# Reading a Helical Interface on Protein S100-A15A

Target, Protein S100-A15A: MPDTPVEDSLFQIIHCFHHYAAREGDVETLSLEELKALLLDSVPRFMDTLGRRQPYYITELFRAADKNKDNQICFDEFLYILGKLVKDYHLQFHRQLCAHYCVQHSLY

Starting binder, an 88-residue minibinder: SNGESPEEKKMRRRIIQMLKIALMLNDVKLDDDYEKAGSKEDMKKAVKNYEKRVDLQAPYVKKYKDKEFKEIYDNTKLFIKIQKKMLN

A model of the two together, with the target as the first chain:
Amino acid sequence: MPDTPVEDSLFQIIHCFHHYAAREGDVETLSLEELKALLLDSVPRFMDTLGRRQPYYITELFRAADKNKDNQICFDEFLYILGKLVKDYHLQFHRQLCAHYCVQHSLY
Amino acid sequence: SNGESPEEKKMRRRIIQMLKIALMLNDVKLDDDYEKAGSKEDMKKAVKNYEKRVDLQAPYVKKYKDKEFKEIYDNTKLFIKIQKKMLN
């Protein structure tokens, strides 16, 4: 059977995590440096857009996701980081465009 | 859900999170096309592509009833509505 779009996306997320986690150290977790490499290689637009307004954004996400404070990110913690990043990007992007509309069409 | 074990609940939450991420990551090309649009007609085409994406998301928003997924979905619908007004 061919993969569904959901299954294909799930496999891509899993593959991306393990590809970067396998580089050094524990192959089941990401270090901060492996996470940075993953994000810069895979989602550079998100990083550029979000990093301009929050200079410690990725470090703070890593810290928030690293619940056991071992400086390593397991797969579920990685999903937390990606979920936060995607949400922040879409809300920031759409808020800026919507705010521009409201300024141009000010209702006085 | 009936009789879901703790492991099944964890897997369900993981799938919802991965689905949110997958759908939003697939929007990167749409955001790029929108930013690169050089004409009003290109922008209208880009907005139509956002509408198609939102239509694909709707069944998952209804099925999983996840608060964060609904927020993202609703914000995208508002964005589309505003853009269509700007392009009239």
């Amino acid at each position: 059977m061919p993969d569904t779009p959901v299954e294909d996306s799930l496999f891509q997320i899993i593959h991306c995590f393990h590809h970067y986690a396998a580089r050094e150290g524990d192959v089941e977790t990401l270090s901060l440096e492996e996470l940075k490499a993953l994000l810069l290689d895979s989602v550079p637009r998100f990083m550029d857009t979000l990093g301009r307004r929050q200079p410690y954004y990725i470090t703070e996400l890593f810290r928030a996701a690293d619940k056991n404070k071992d400086n390593q990110i397991c797969f579920d913690e990685f999903l937390y980081i990606l979920g936060k990043l995607v949400k922040d990007y879409h809300l920031q992007f759409h808020r800026q465009l919507c705010a521009h509309y409201c300024v141009q069409h000010s209702l006085y | 859900s009936n009789g879901e074990s703790p492991e099944e609940k964890k897997m369900r939450r993981r799938i919802i999170q991965m689905l949110k991420i997958a759908l939003m990551l697939n929007d990167v090309k749409l955001d790029d096309d929108y930013e690169k649009a050089g004409s009003k007609e290109d922008m209208k085409k880009a907005v139509k592509n956002y509408e198609k994406r939102v239509d694909l998301q709707a069944p998952y928003v209804k099925k999983y009833k996840d608060k964060e997924f609904k927020e993202i979905y609703d914000n995208t619908k508002l964005f589309i509505k505003i853009q269509k007004k700007m392009l009239n």

The target belongs to the S100 family of small, helical calcium-binding proteins. The site is built mostly from target helices. Leu10, Ile13, Ile14, Leu79, Leu82 and Val86 offer greasy surface, Phe75, Phe93 and Tyr101 add aromatic rings, and His90 and His94 add polar ones. Charge comes from Arg45, Asp76 and Lys87. The binder meets this surface mainly with its first helix, helped by its third.

Nobody has measured how tightly any of these designs bind: the structures and the outcomes below are all computed. Each trial changes the best design so far, the incumbent, which at first is the starting binder.

## Trial 1: Glu35Asp/Gln83Gly

What happens when the binder's first helix carries a shorter acid at position 35, and Gln83 in its third helix loses its side chain? Glu35 pairs with the target's Arg45 and lies against Phe93, while Gln83 has no lasting contact.

The double change is predicted to bind far more tightly, and it becomes the incumbent. Asp35 now touches Phe93 and Leu97, without the salt bridge to Arg45. Nearby, the binder's Tyr34 reaches Tyr101 and Asp31 hydrogen-bonds to His90. These contacts don't clearly explain so large a gain, and the two changes can't be credited separately.

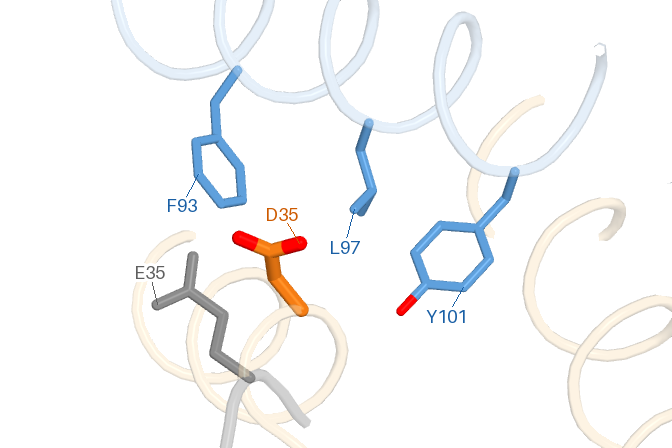
Close-up of Glu35Asp, with the old side chain gray, the new one orange, and target residues Phe93, Leu97 and Tyr101 blue. Throughout, dashed lines are the polar contacts of just the one model drawn; the text counts only contacts that most of the models share.

## Trial 2: Asp31Glu

Can the acid at binder position 31 be one carbon longer? Asp31, in the first helix, hydrogen-bonds to the target's His90 and His94 and rests on Phe93 and His94.

Computed binding goes down sharply, and the incumbent stays. Glu31 keeps only Phe93, and the neighboring Tyr34 loses Leu97 and Tyr101. The charge is unchanged, so the extra length is the likely problem.

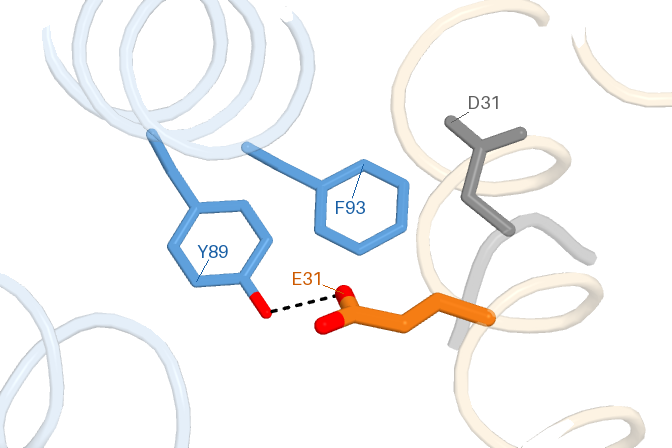
Close-up of Asp31Glu, with target residues Tyr89 and Phe93.

## Trial 3: Arg14Phe

Would an aromatic ring serve better than a positive charge at binder position 14? Arg14, in the first helix, lies along the target's Phe75 and Leu79 and forms a salt bridge with Asp76.

The change underperforms in silico, so the incumbent holds. Phe14 still touches all three target residues, but an uncharged ring can't pair with Asp76, which probably accounts for some of the loss.

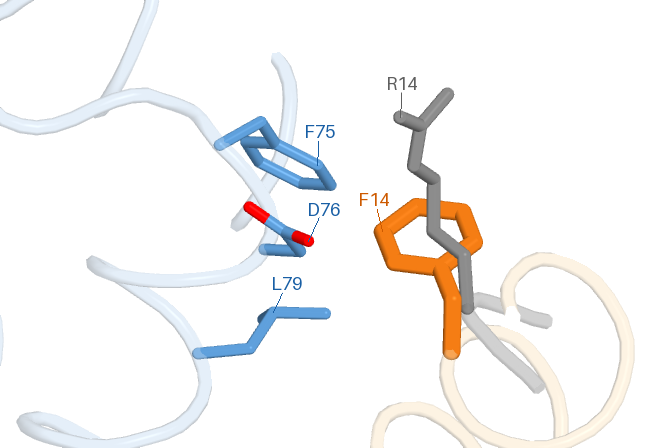
Close-up of Arg14Phe, with target residues Phe75, Asp76 and Leu79.

## Trial 4: Arg14Ile/Leu25Phe

What if position 14 becomes aliphatic while Leu25, further along the same helix, becomes aromatic? Arg14 has the contacts just described, and Leu25 sits against the target's Phe46 and Val86.

The pair is predicted to destabilize the complex severely, and the incumbent stays. The model can't place this variant reliably, so there are no new contacts to read. Losing the charge opposite Asp76 may contribute, but Leu25Phe can't be judged apart from it.

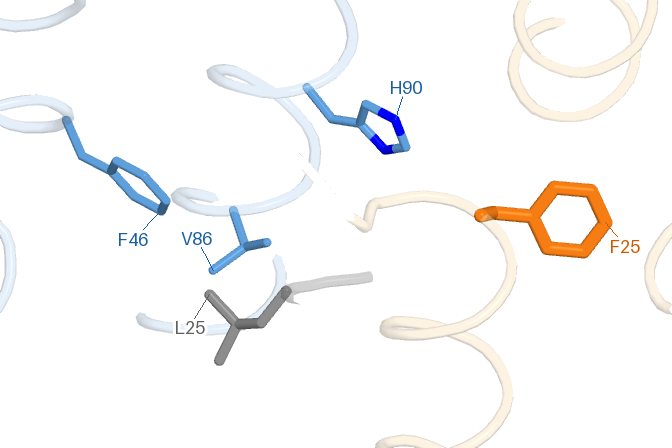
Close-up of Leu25Phe, laid onto the earlier design's pose, with target residues Phe46, Val86 and His90.

## Trial 5: Ile15Leu/Gly83Gln

Do changes matter where the binder hardly meets the target? Neither Ile15 in the first helix nor Gly83 in the third has a steady target contact.

Together they are predicted to be strongly deleterious, and the incumbent remains. Leu15 and Gln83 make no steady contact either. Elsewhere, Val28 loses His90, Tyr34 loses Tyr101 and Asp35 loses Leu97. The contacts don't show why, or which change is responsible.

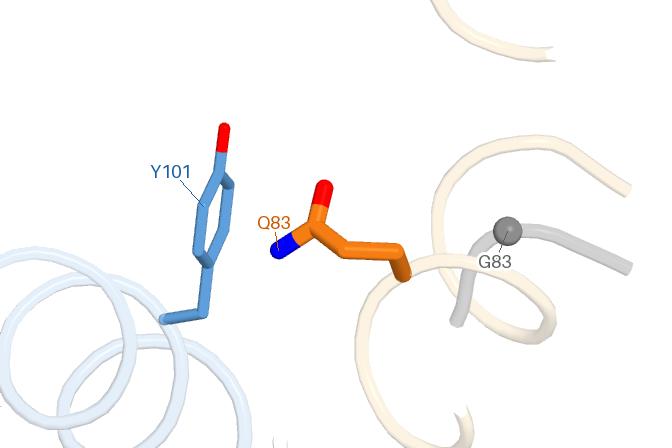
Close-up of Gly83Gln, with target residue Tyr101.

## Trial 6: Ile21Leu

Are two greasy side chains of equal size interchangeable at binder position 21? Ile21, in the first helix, nestles among the target's Ile13, Leu79, Leu82 and Gly83.

The variant is predicted to bind more weakly, and the incumbent is kept. Leu21 holds on to Ile13 and Leu82 and adds Val86, but gives up Leu79 and Gly83. Since size and polarity match, the difference in branching probably matters here.

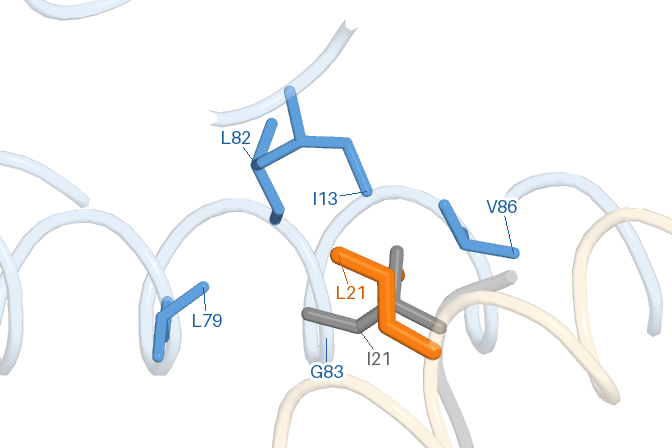
Close-up of Ile21Leu, with target residues Ile13, Leu79, Leu82, Gly83 and Val86.

## Trial 7: Leu19Val

How much does one carbon count at binder position 19? Leu19, in the first helix, is in contact with the target's Leu10.

Computed binding drops a long way, and the incumbent stays in place. Val19 only grazes Leu10, as might be expected of a shorter side chain. Asp27 also loses His90, and Ile72 in the third helix loses Leu91 and His94.

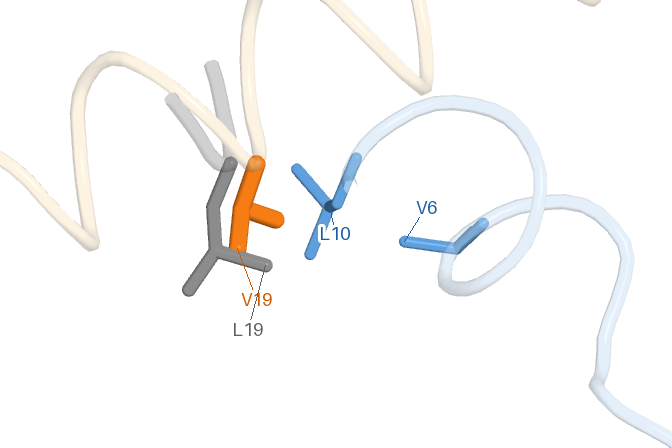
Close-up of Leu19Val, with target residues Val6 and Leu10.

## Trial 8: Asp31Glu/Asp55Asn

Does the longer acid at position 31 fare differently when Asp55, in the second helix, gives up its charge? Asp31 hydrogen-bonds to the target's His90 and His94, and Asp55 touches nothing steadily.

The combination is predicted to be highly deleterious, so the incumbent carries on. Glu31 keeps His90 and Phe93 but loses His94, while Asn55 still makes no steady contact. The result agrees with trial 2, where the longer acid was tried alone, though Asp55Asn may also play a part.

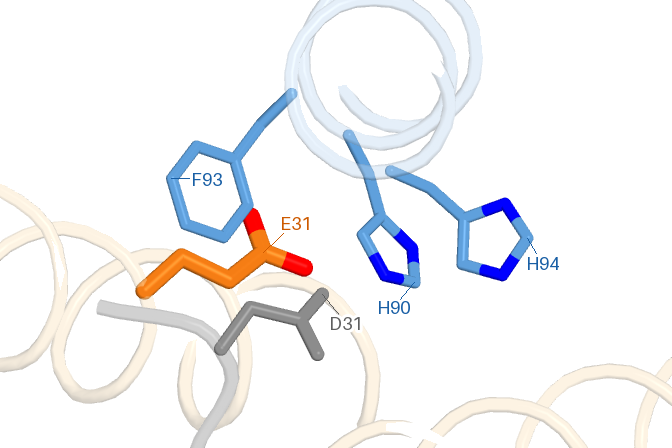
Close-up of Asp31Glu, with target residues His90, Phe93 and His94.

## Trial 9: Met18Glu/Asp32Ser

What if a charge replaces the greasy side chain at position 18, while position 32 loses one? Both are in the first helix. Met18 is surrounded by the target's Leu10, Ile14, Phe75 and Leu79, while Asp32 only brushes Arg45 and Phe93.

This pair falls far behind in silico, and the incumbent stands. Its pose is too uncertain to read. A likely reason is that Glu18 puts a charge among apolar neighbors, though the share due to Asp32Ser is unknown.

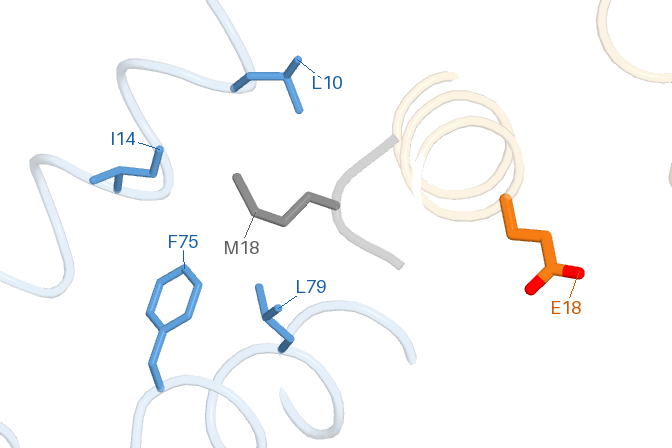
Close-up of Met18Glu, laid onto the earlier design's pose, with target residues Leu10, Ile14, Phe75 and Leu79.

## Trial 10: Ala22Thr

Is there use for a slightly larger, polar side chain at binder position 22? Ala22, in the first helix, touches the target's Leu10.

The change is predicted to weaken binding greatly, and the incumbent is retained. Thr22 meets Val6 instead of Leu10, and Tyr34 loses Leu97. The hydroxyl group may be a poor match for this greasy patch.

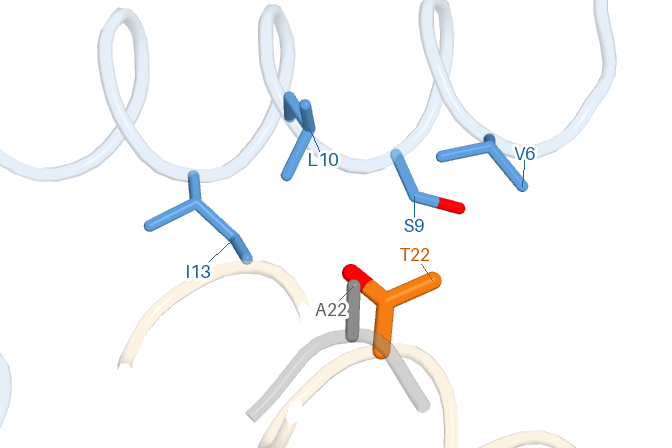
Close-up of Ala22Thr, with target residues Val6, Ser9, Leu10 and Ile13.

## Trial 11: Tyr34Leu

Does binder position 34 need a ring? Tyr34, near the end of the first helix, lies against the target's Leu97 and Tyr101.

Without it, the complex is predicted to be much less stable, and the incumbent stays. Leu34 still touches Leu97 but not Tyr101, which suggests that the larger aromatic side chain is useful for reaching both.

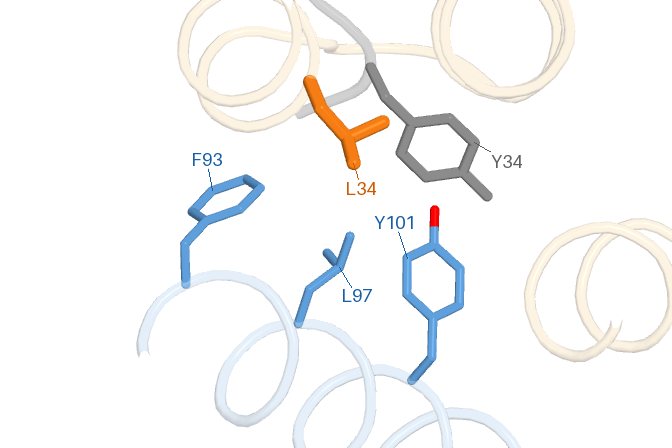
Close-up of Tyr34Leu, with target residues Phe93, Leu97 and Tyr101.

## Trial 12: Ala22Leu

What does a larger, purely greasy side chain do at position 22, where Ala22 touches the target's Leu10?

It outperforms by a wide margin in silico and becomes the new incumbent. The whole pose shifts: Leu22 meets Ser9, Met24 gains His90, and Asp27 gains Tyr89 and a hydrogen bond to His90. Asp31 gives up its hydrogen bonds to both histidines. Added apolar bulk probably helps, but the shift makes the gain hard to pin on any one contact.

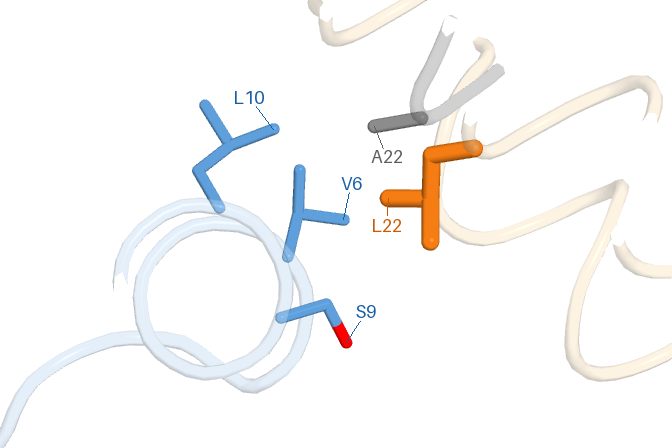
Close-up of Ala22Leu, with target residues Val6, Ser9 and Leu10.

## Trial 13: Leu30Arg/Leu56Pro

Can position 30 carry a charge while position 56, in the second helix, becomes proline? Leu30, in the first helix, touches the target's Phe93, and Leu56 touches Pro5.

Computed binding goes down by a large amount, and the incumbent is unchanged. Arg30 still touches Phe93, but Pro56 barely meets Val6, and Tyr50 loses its hydrogen bond to His94. Proline fits poorly inside a helix, which may contribute, but the two changes remain entangled.

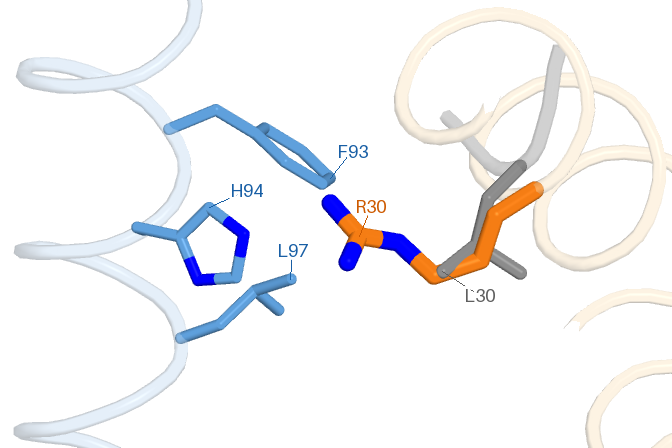
Close-up of Leu30Arg, with target residues Phe93, His94 and Leu97.

## Trial 14: Leu78Glu/Gly83Gln

How does the third helix take a new charge at position 78 and a longer side chain at 83? Neither Leu78 nor Gly83 has a steady target contact.

The pair is predicted to bind far more weakly, so the incumbent stays. Glu78 still touches nothing steadily, and Gln83 merely skims Tyr101. In the first helix, Arg14 loses Phe75 and Ile21 loses Leu79. The contacts don't reveal how the changes cause this.

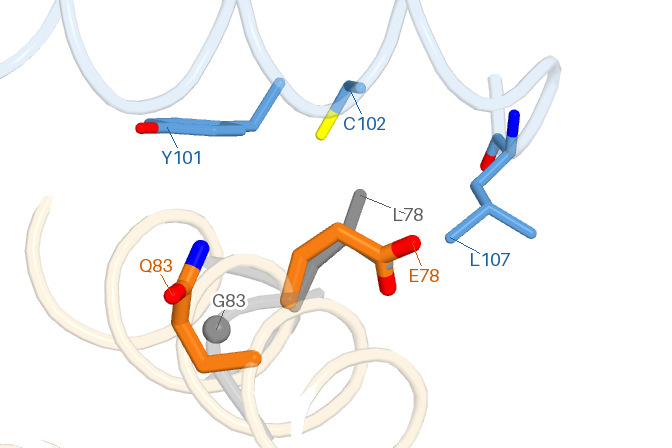
Close-up of Leu78Glu/Gly83Gln, with target residues Tyr101, Cys102 and Leu107.

## Trial 15: Ile15Tyr/Leu22Ile

What if position 15 gains a ring while position 22 keeps its size but changes shape? Ile15 just grazes the target's Leu10, and Leu22 touches Ser9.

The outcome is predicted to be much worse, and the incumbent remains. Tyr15 now rests on Leu10, and Ile22 meets both Ser9 and Leu10. The pose shifts, however, and Leu19 loses Leu10 while Ile21 loses Leu79. Extra local contact evidently doesn't guarantee a better prediction.

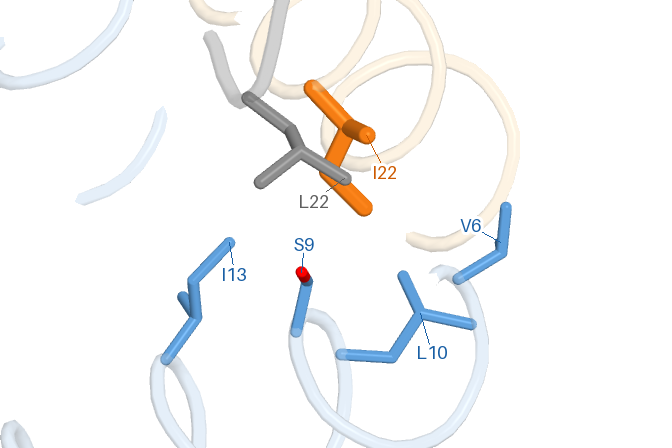
Close-up of Leu22Ile, with target residues Val6, Ser9, Leu10 and Ile13.

## Trial 16: Val28Ile/Asp31Gln

Can more bulk at position 28 go with a neutral side chain at 31? Val28 touches the target's Tyr89. In the present pose Asp31 forms a salt bridge with Arg45, hydrogen-bonds to Tyr89 and lies against Phe93.

The double change is predicted to be deleterious, and the incumbent holds. Ile28 reaches Phe46, Tyr89 and His90, but Gln31 keeps only Phe93. Having no charge, it can't pair with Arg45, a plausible cause of the loss.

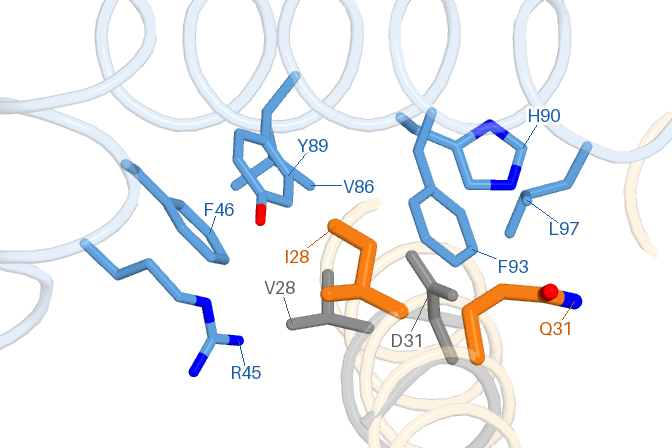
Close-up of Val28Ile/Asp31Gln, with target residues Arg45, Phe46, Val86, Tyr89, His90, Phe93 and Leu97.

## Trial 17: Leu22Ala/Asp27Tyr

What if position 22 shrinks back to alanine while Asp27 becomes a large ring? Leu22 touches the target's Ser9. Asp27 hydrogen-bonds to His90 and His94 and lies against Tyr89 and Phe93.

This variant is predicted to bind more weakly, and the incumbent is kept. Ala22 has only fleeting contacts. Tyr27 touches Tyr89, Phe93 and His94 but loses both hydrogen bonds. Lost bulk at 22 and lost charge at 27 could each contribute.

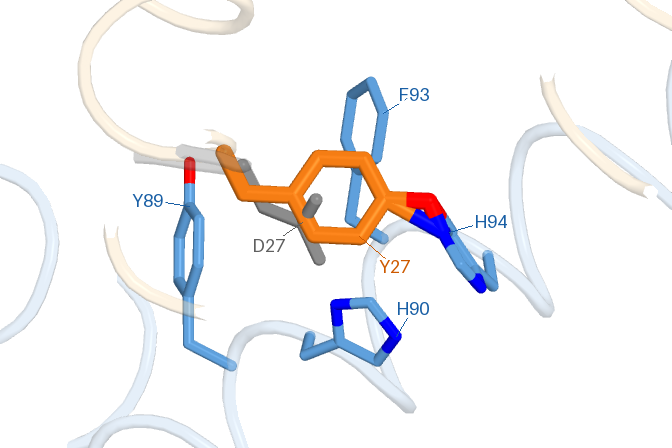
Close-up of Asp27Tyr, with target residues Tyr89, His90, Phe93 and His94.

## Trial 18: Leu30Pro

Does the first helix tolerate a proline at position 30, where Leu30 touches the target's Phe93?

The complex is predicted to be strongly destabilized, and the incumbent stays. No dependable pose emerges, so the new contacts are unknown. Proline tends to disrupt helices, which is the likeliest reason.

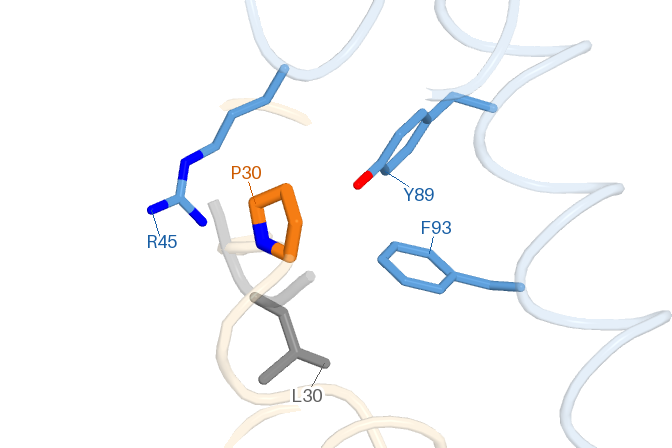
Close-up of Leu30Pro, with target residues Arg45, Tyr89 and Phe93.

## Trial 19: Asp31Glu/Glu68Asp

What if two acids trade lengths, longer at 31 and shorter at 68? Asp31 pairs with the target's Arg45 and hydrogen-bonds to Tyr89, while Glu68, in the third helix, pairs with Lys87.

Computed binding falls steeply, and the incumbent survives. Glu31 keeps Tyr89 and Phe93 but loses Arg45, and Asp68 has no steady contact. Both salt bridges vanish though both charges remain, so side-chain length probably matters.

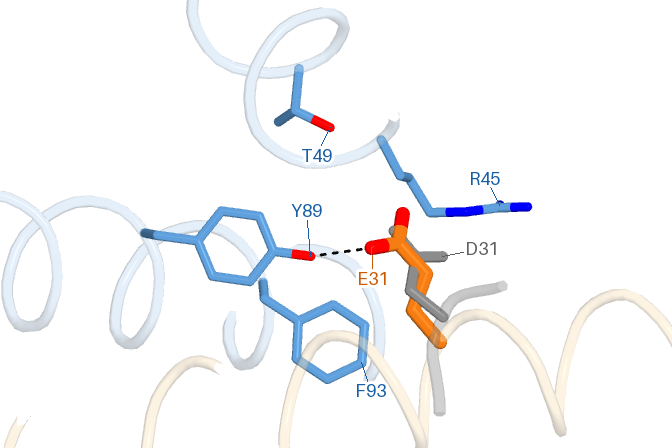
Close-up of Asp31Glu, with target residues Arg45, Thr49, Tyr89 and Phe93.

## What this target wants from a binder

The overall best is the incumbent from trial 12, which carries Glu35Asp, Gln83Gly and Ala22Leu and is predicted to bind far more tightly than the starting design.

Final binder: SNGESPEEKKMRRRIIQMLKILLMLNDVKLDDDYDKAGSKEDMKKAVKNYEKRVDLQAPYVKKYKDKEFKEIYDNTKLFIKIGKKMLN

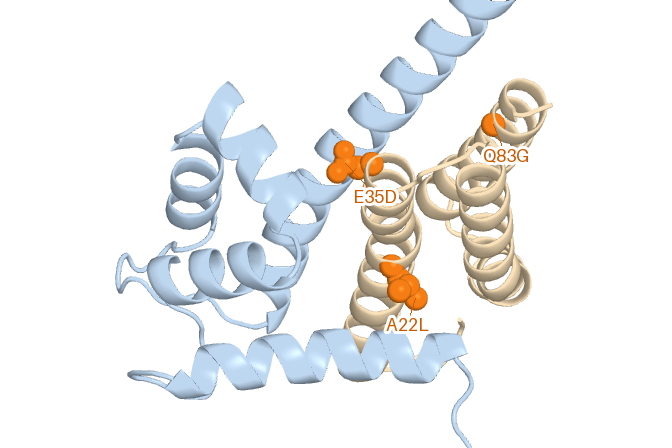
The whole final complex, with the target pale blue, the binder pale orange, and the side chains that differ from the start shown as orange spheres.

The predictions favor a first helix with a greasy face. Leu19 and Ile21 each lose ground even to close relatives, and position 22 does best with leucine: threonine alone fares far worse, while isoleucine and alanine also fall short, though each alongside another change. Met18 sits in an apolar pocket where a charge looks unwise, and Leu30 should not become proline.

Charges and rings belong at particular places. Arg14 suits Asp76, and a ring there does worse. Aspartate is favored at 31, since glutamate does far worse alone and in both pairs, and glutamine does worse in its pair. Tyr34 should keep its ring. Asp27, facing the histidines, and Glu68, facing Lys87, look useful, but each was changed only in company.

The third helix adds Phe79, Ile82 and Met86 against His94, Leu97 and Tyr101, contacts that were never tested directly. Gly83 is best left alone for now, as both pairs that restored glutamine did far worse, for reasons the contacts don't show. Above all, avoid judging a change by contact alone: several variants gained local contacts and were still predicted to bind more weakly.